Reshaping a minibinder against a Henriciella histidine phosphatase family protein

The starting design was a helical, 73-residue minibinder set against a largely loop-covered face of its target, a histidine phosphatase family protein from Henriciella. All structures and binding outcomes here were predicted by computer, not measured.

Target: MKRLILLRHAKTELWNEGVSDRDRKLVARGHKDAEAIGDELKARGWVPDAALVSSARRTRETWRHLQDFFPGCEPTLLDTLYLASVPTILDHVTLAAPGTSTLIVVGHNPGMHEASLSILREAGTTDEMAARKLVEKLPTGTAVLFESEEDEAFTPVHFRMMGWIRPKKLRTQM

Starting design: MTEEEEIEEIIEEFYRSPFYRAVVKDAEKGGLSIRRVARFFYLLKNGKNEEFKKRFSKEEIEVLKKVMEKYEI

Predicted structure:
Amino acid sequence: MKRLILLRHAKTELWNEGVSDRDRKLVARGHKDAEAIGDELKARGWVPDAALVSSARRTRETWRHLQDFFPGCEPTLLDTLYLASVPTILDHVTLAAPGTSTLIVVGHNPGMHEASLSILREAGTTDEMAARKLVEKLPTGTAVLFESEEDEAFTPVHFRMMGWIRPKKLRTQM
Amino acid sequence: MTEEEEIEEIIEEFYRSPFYRAVVKDAEKGGLSIRRVARFFYLLKNGKNEEFKKRFSKEEIEVLKKVMEKYEI
Repeated sequence: MKRLILLRHAKTELWNEGVSDRDRKLVARGHKDAEAIGDELKARGWVPDAALVSSARRTRETWRHLQDFFPGCEPTLLDTLYLASVPTILDHVTLAAPGTSTLIVVGHNPGMHEASLSILREAGTTDEMAARKLVEKLPTGTAVLFESEEDEAFTPVHFRMMGWIRPKKLRTQM
Repeated sequence: MTEEEEIEEIIEEFYRSPFYRAVVKDAEKGGLSIRRVARFFYLLKNGKNEEFKKRFSKEEIEVLKKVMEKYEI
């Protein structure tokens, strides 16, 4: 695997006890941001050939926007990615890496944020400013980009954080 | 795995995660113990939506809503 994209789902409606958390949907901003992230990934040539997506509505709706830019990439929907821990996320990446060139994972915090930091600690970075900001937070709709010289397995020490794509940054460029 | 065994695993994750430590600290300011917060996440993760009003007071639910909003969970 040469490229890994860790994407936190886009902006979502507030939780309340009257609705299932799994069924919470994107807000209007979240839909626009998910589209913008998909467009930016395509423009940078970060085209996934495999997608692991949490089965929650907010992660599925986020991927639906990306699917429009990557029509040949069918998602694998995983209940186990719903509010998943770091070990669970990394195990899924490890299992998917053989035979995959560019993998995207669409999931939830804190698992996505902490998994990104776990990889960063072993891999290092080519974008020191993005890495320092990532230590503080991983916002909704944000993609963290990792690239390796190795193309068969997921070995974090062979990767580098190449940067990240933030919806807020994309909006200020428009 | 029993509910109580899963809650113990969630508590262990809370200790390992700087994010969840902050969540728990804010919830404790609102009067919820770490075990009460872990039980909330157990109900969330297992889709037990009808149990929130049965197992938590209105005041506890309001604290949890604010925490869920603040941390964008």

The binder's Phe40, Leu44, Phe52, Lys65 and Met68 gathered around target Trp15. Its Phe19 and Tyr20 rested on target Pro110, while its tail reached target Arg8, Lys11 and Arg24. Each step was made on the current lead, the best design so far, and compared with it.

Step 1 combined F19I, in the binder's second helix against target Pro110, with K53R, in the fourth against target Glu17. Predicted affinity rose, and both swaps were kept. Ile19 additionally reached target His113 and Glu114, making a backbone hydrogen bond to the latter, while Arg53 formed a salt bridge with Glu17. Either swap could explain the gain.

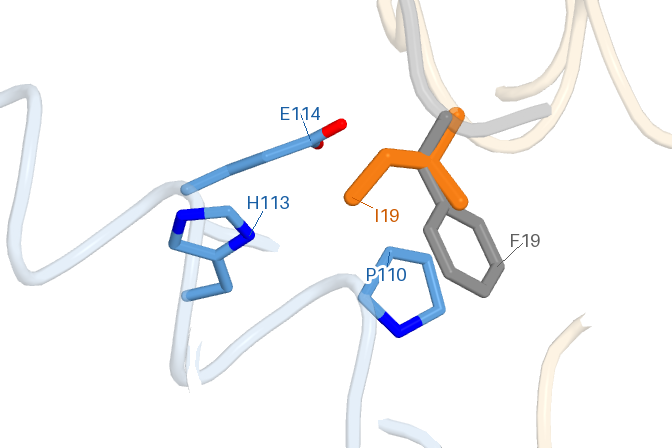
F19I beside target Pro110, His113 and Glu114, with the old side chain gray, the new one orange and target residues blue. Each close-up shows one of several predicted models, with close polar atoms joined by dashes; the text counts only contacts that most of the models share.

Step 2 made N49D, K65A and I73L. Binder Asn49 had touched target Ser20, Lys65 had met target Trp15, Asn16 and Glu17, and Ile73's backbone had bonded to target Arg24. The modelled interface improved, and all three were retained. Asp49 hydrogen-bonded to target Ser20 and the Asp21 backbone, Ala65 kept only Trp15, and Leu73 preserved the tail's bond. A carboxylate readily accepts backbone hydrogen bonds, which may have outweighed losing Lys65's salt bridge to Glu17.

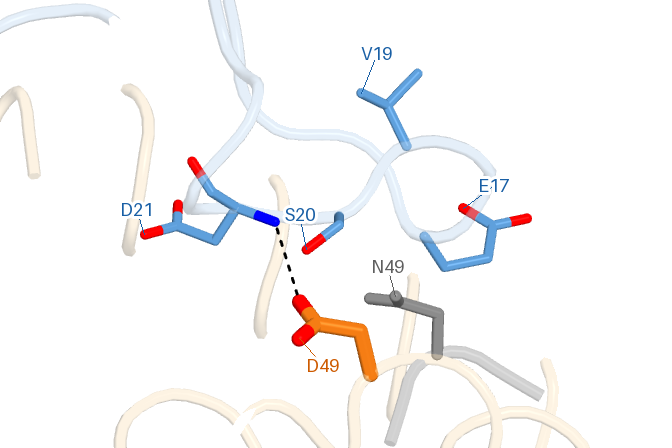
N49D near target Ser20 and Asp21.

Step 3 tried S17T, Y20F and A65K. The binder's loop residue Ser17 had hydrogen-bonded to target Glu114, while Tyr20 and Ala65 lay against target Pro110 and Trp15, respectively. Predicted binding was far weaker, so the swaps were dropped. Lys65 regained its salt bridge, but both Thr17 and Ile19 lacked the hydrogen bonds to Glu114, perhaps because threonine's extra methyl disturbed the loop.

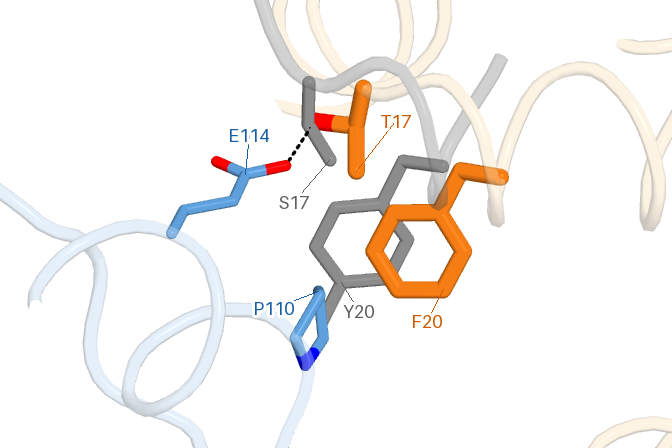
S17T and Y20F beside target Pro110 and Glu114.

Step 4 introduced E13L, Y20E and F40Y, replacing binder residues that touched target Ser85, Pro110 and Trp15, respectively. The modelled interface deteriorated sharply, and the current lead stood. No reliable placement emerged, leaving no contacts to interpret, though a new negative charge near target Glu114 was one plausible problem.

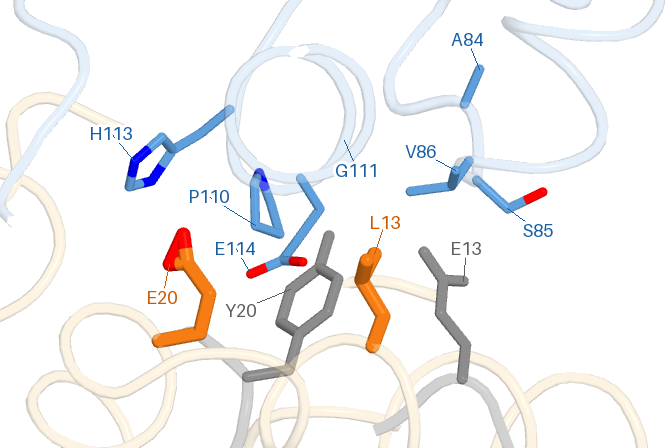
E13L and Y20E with target Ser85, Pro110 and Glu114.

In step 5, R53Y replaced a binder arginine that by then only grazed target Glu17, and E72D shortened a tail residue whose backbone bonded to target Arg8. Predicted affinity fell steeply, and neither was kept. Tyr53 bonded to the target's Gly18 backbone and Asp72 formed a salt bridge with Arg8, but binder Ile19 lost its bond to target Glu114. These contacts did not readily explain so large a fall.

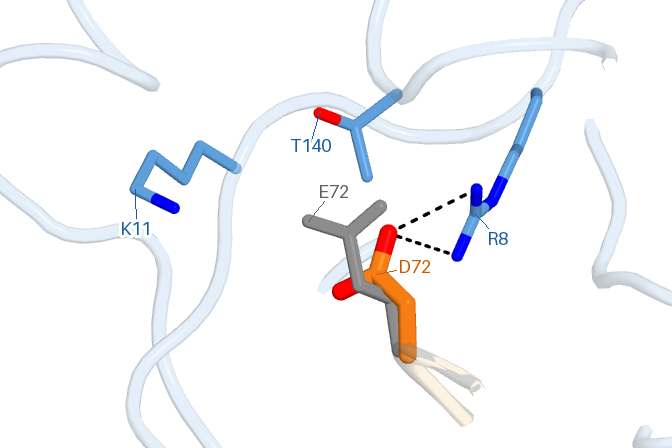
E72D near target Arg8 and Lys11.

Step 6 brought I19K, D49A and L64R. Binder Ile19 had occupied the target's Pro110 patch, Asp49 had bonded to target Ser20 and Asp21, and Leu64 had brushed target Trp15. The set was predicted to be very harmful and was discarded. The binder could not be placed with confidence; added charges near nonpolar surfaces or the missing carboxylate might have been responsible.

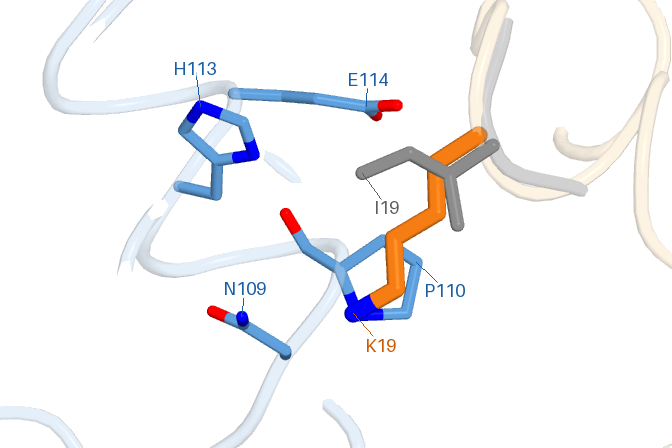
I19K laid onto the earlier design's pose, near target Pro110, His113 and Glu114.

Step 7 paired I19S, again at the target's Pro110 patch, with V23I, at a second-helix position without a steady target contact. Predicted binding was stronger, making this the current lead. Ser19 kept the Pro110 contact and the backbone bond to target Glu114, and added another hydrogen bond to that glutamate, while Ile23 skimmed Pro110. A small hydroxyl probably suited the acidic neighbor, although the swaps were not tested separately.

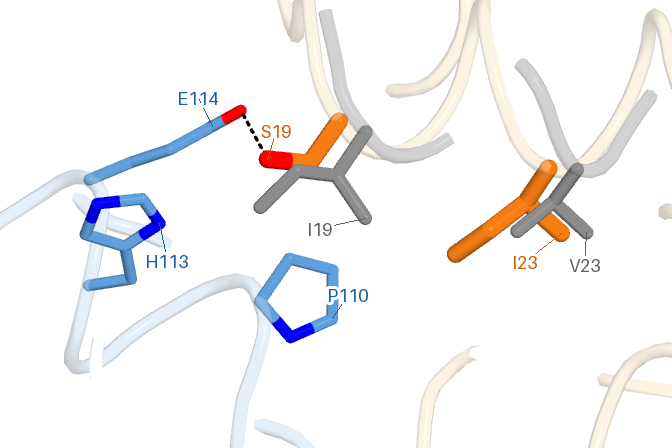
I19S and V23I beside target Pro110, His113 and Glu114.

Step 8 restored two starting residues through S19F and D49N, where the binder had hydrogen-bonded to target Glu114 and the Asp21 backbone. Predicted affinity fell a long way, so the current lead remained. Phe19 lay against the target without bonding to Glu114, and Asn49 bonded to target Ser20 instead of Asp21. Extra packing apparently could not replace those polar links.

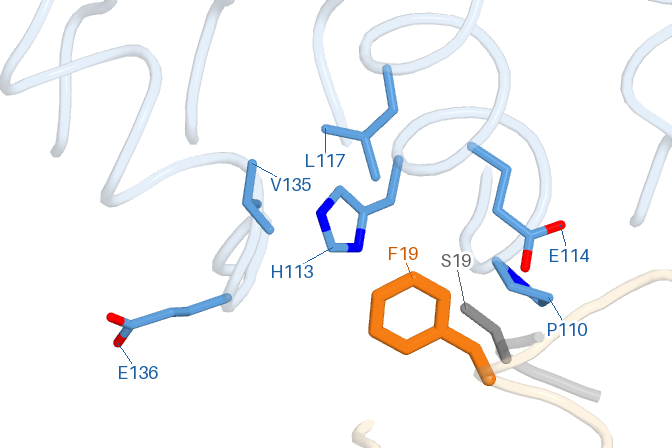
S19F among target Pro110, His113 and Glu114.

Step 9 made K45E, D49A and L73D. Binder Lys45, in the third helix, had contacted target Arg22 and Leu83, Asp49 had held target Ser20 and Asp21, and Leu73's backbone had bonded to target Arg24. The modelled interface deteriorated badly, and the swaps were rejected. All three positions lost their hydrogen bonds, which suggested a widespread loosening.

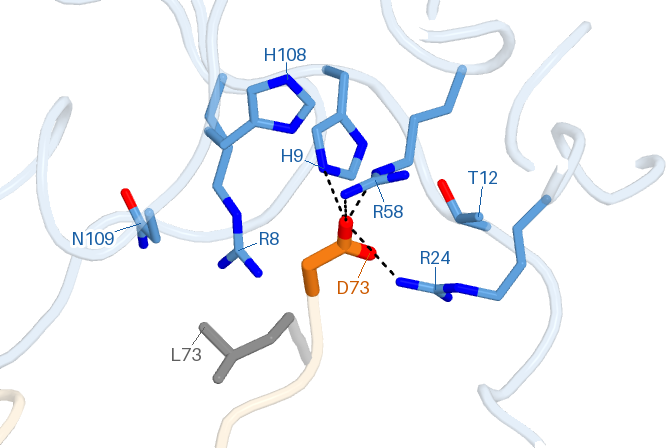
L73D near target Arg8 and Arg24.

Step 10 tested S19Q, at the serine bonded to target Glu114, with S33T, in a binder loop lacking steady target contact. The pair was predicted to be harmless but no help, and was not adopted. Gln19 kept the backbone bond and gained a hydrogen bond to target His113, so one polar contact may have substituted for another.

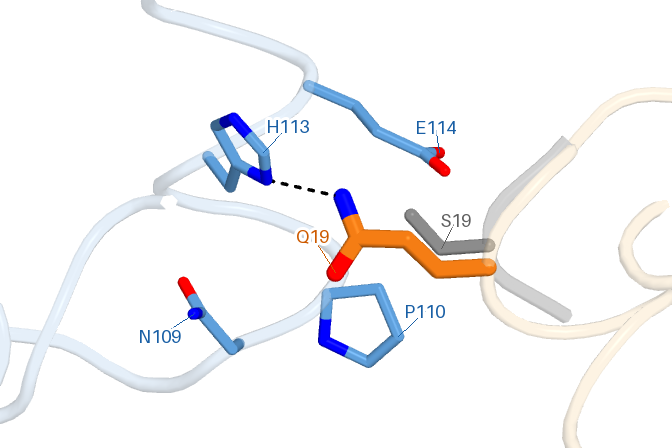
S19Q beside target Pro110, His113 and Glu114.

Step 11 combined E13Y, E50S and F52L. Binder Glu13, in the first helix, had touched target Ser85, Glu50 had no steady partner, and Phe52 had leaned on target Trp15 and Glu17. Predicted affinity rose, and all three were carried forward. Tyr13 stayed against Ser85 and hydrogen-bonded to the target's Val86 backbone, whereas Ser50 remained unengaged and Leu52 hardly reached Trp15. Tyrosine's long reach and hydroxyl offered a likely, though unisolated, explanation.

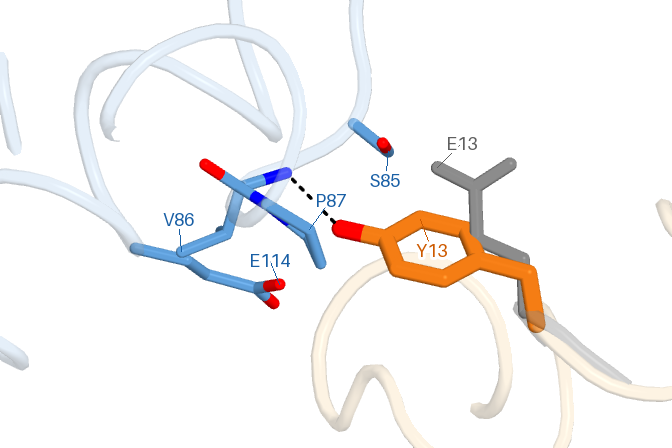
E13Y beside target Ser85, Val86 and Pro87.

Step 12 introduced K45L, against target Arg22 and Leu83, and D49E, against target Ser20 and Asp21. Predicted binding was essentially unchanged, and the current lead stayed. Leu45 retained the backbone bond to Arg22 and added contact with target Tyr82, while Glu49 still bonded to Asp21's backbone. Both swaps seemed to preserve the chemistry that mattered.

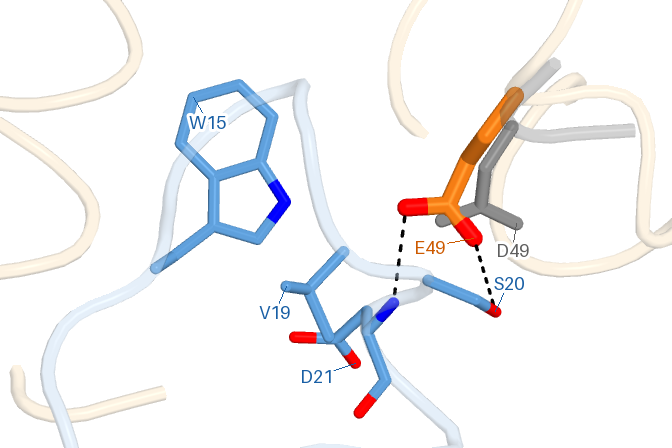
D49E near target Ser20 and Asp21.

Step 13 made S17N and M68I, where binder Ser17 had bonded to target Glu114 and Met68, in the fifth helix, had touched target Trp15. A large fall in predicted affinity ruled them out. Ile68 still met Trp15, but Asn17 lost the bond and merely brushed target Val86. As with threonine, this hinted that serine fitted the loop particularly well.

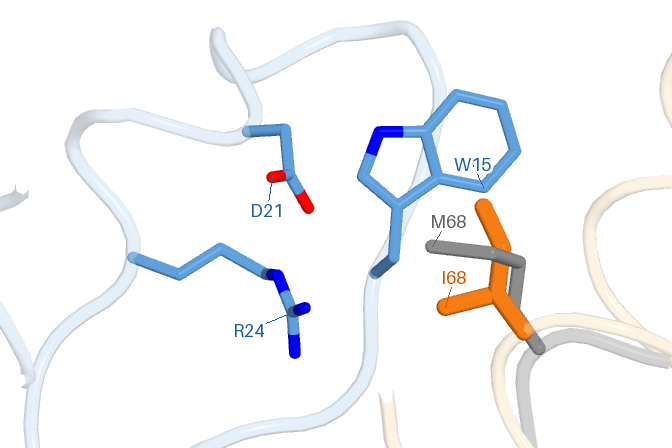
M68I near target Trp15, Asp21 and Arg24.

Step 14 tried Y15K, Y20M and K45L. Binder Tyr15 had no steady target contact, Tyr20 had rested on target Pro110, and Lys45 had met target Arg22 and Leu83. The trio was predicted to be strongly harmful and was dropped. No dependable binding arrangement emerged. Since Leu45 had been tolerated alongside Glu49, suspicion fell on losing the tyrosines, whose rings may have supported the fold or covered the proline.

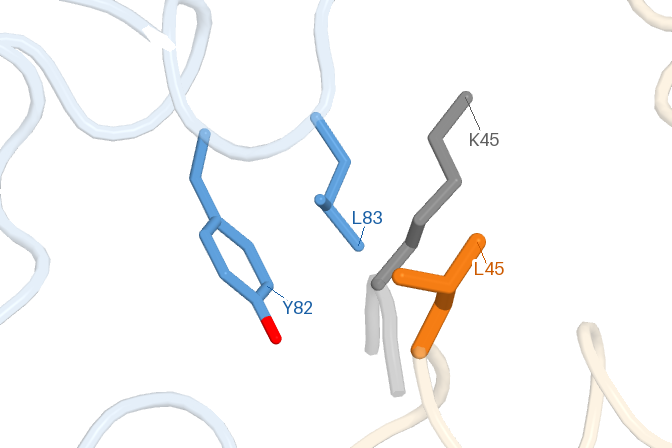
K45L laid onto the earlier design's pose, beside target Tyr82 and Leu83.

Step 15 repeated S19F and D49N on the newer lead, again replacing binder residues bonded to target Glu114 and Asp21. Predicted binding was much weaker, and neither swap was kept. Those bonds vanished, as did binder Lys45's bond to target Arg22, while binder Tyr13 switched from target Val86 to Glu114. The repeat supported the reading of step 8.

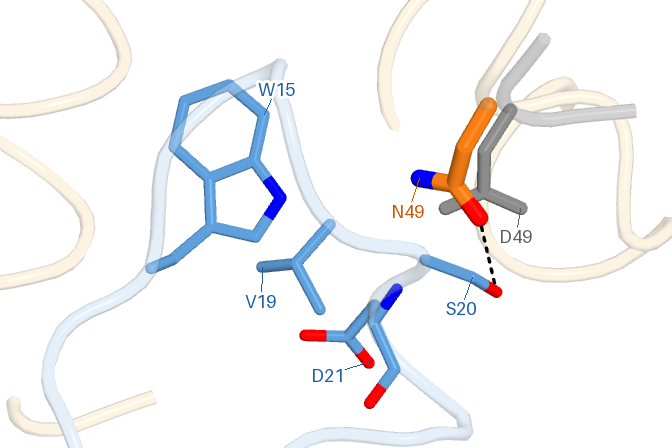
D49N near target Ser20 and Asp21.

The best design overall came from step 11, with far stronger predicted binding than the start. It carried E13Y, F19S, V23I, N49D, E50S, F52L, K53R, K65A and I73L.

Final design: MTEEEEIEEIIEYFYRSPSYRAIVKDAEKGGLSIRRVARFFYLLKNGKDSELRKRFSKEEIEVLAKVMEKYEL

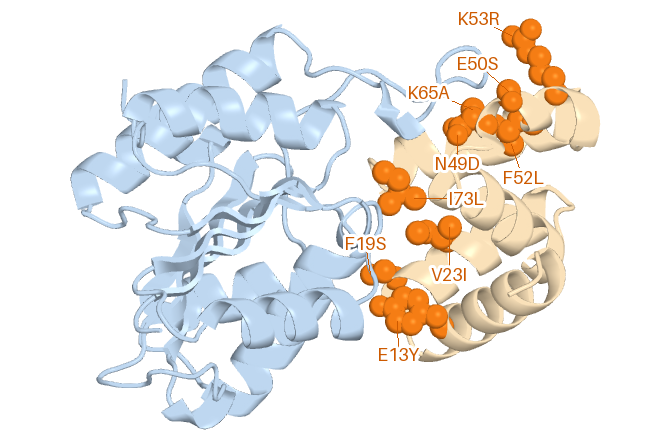
The final complex, with the target pale blue, the binder pale orange and side chains that differ from the start as orange spheres.

The predictions favored a binder that surrounded target Trp15 with nonpolar side chains, here Phe40, Ile61, Ala65 and Met68, and anchored itself elsewhere with hydrogen bonds. Near target Pro110 and Glu114, they favored serine at binder position 17, serine or glutamine at 19, and tyrosine at 20. They also favored binder Tyr13 by target Val86, an acidic residue at 49 for the target's Asp21 backbone, lysine or leucine at 45 against target Leu83, Arg53 opposite target Glu17, and a Glu72–Leu73 tail along the target's basic residues. Although swaps always came in groups, the predictions argued against replacing binder Ser17 or Tyr20, returning phenylalanine to 19, removing the carboxylate at 49, or putting aspartate in the tail.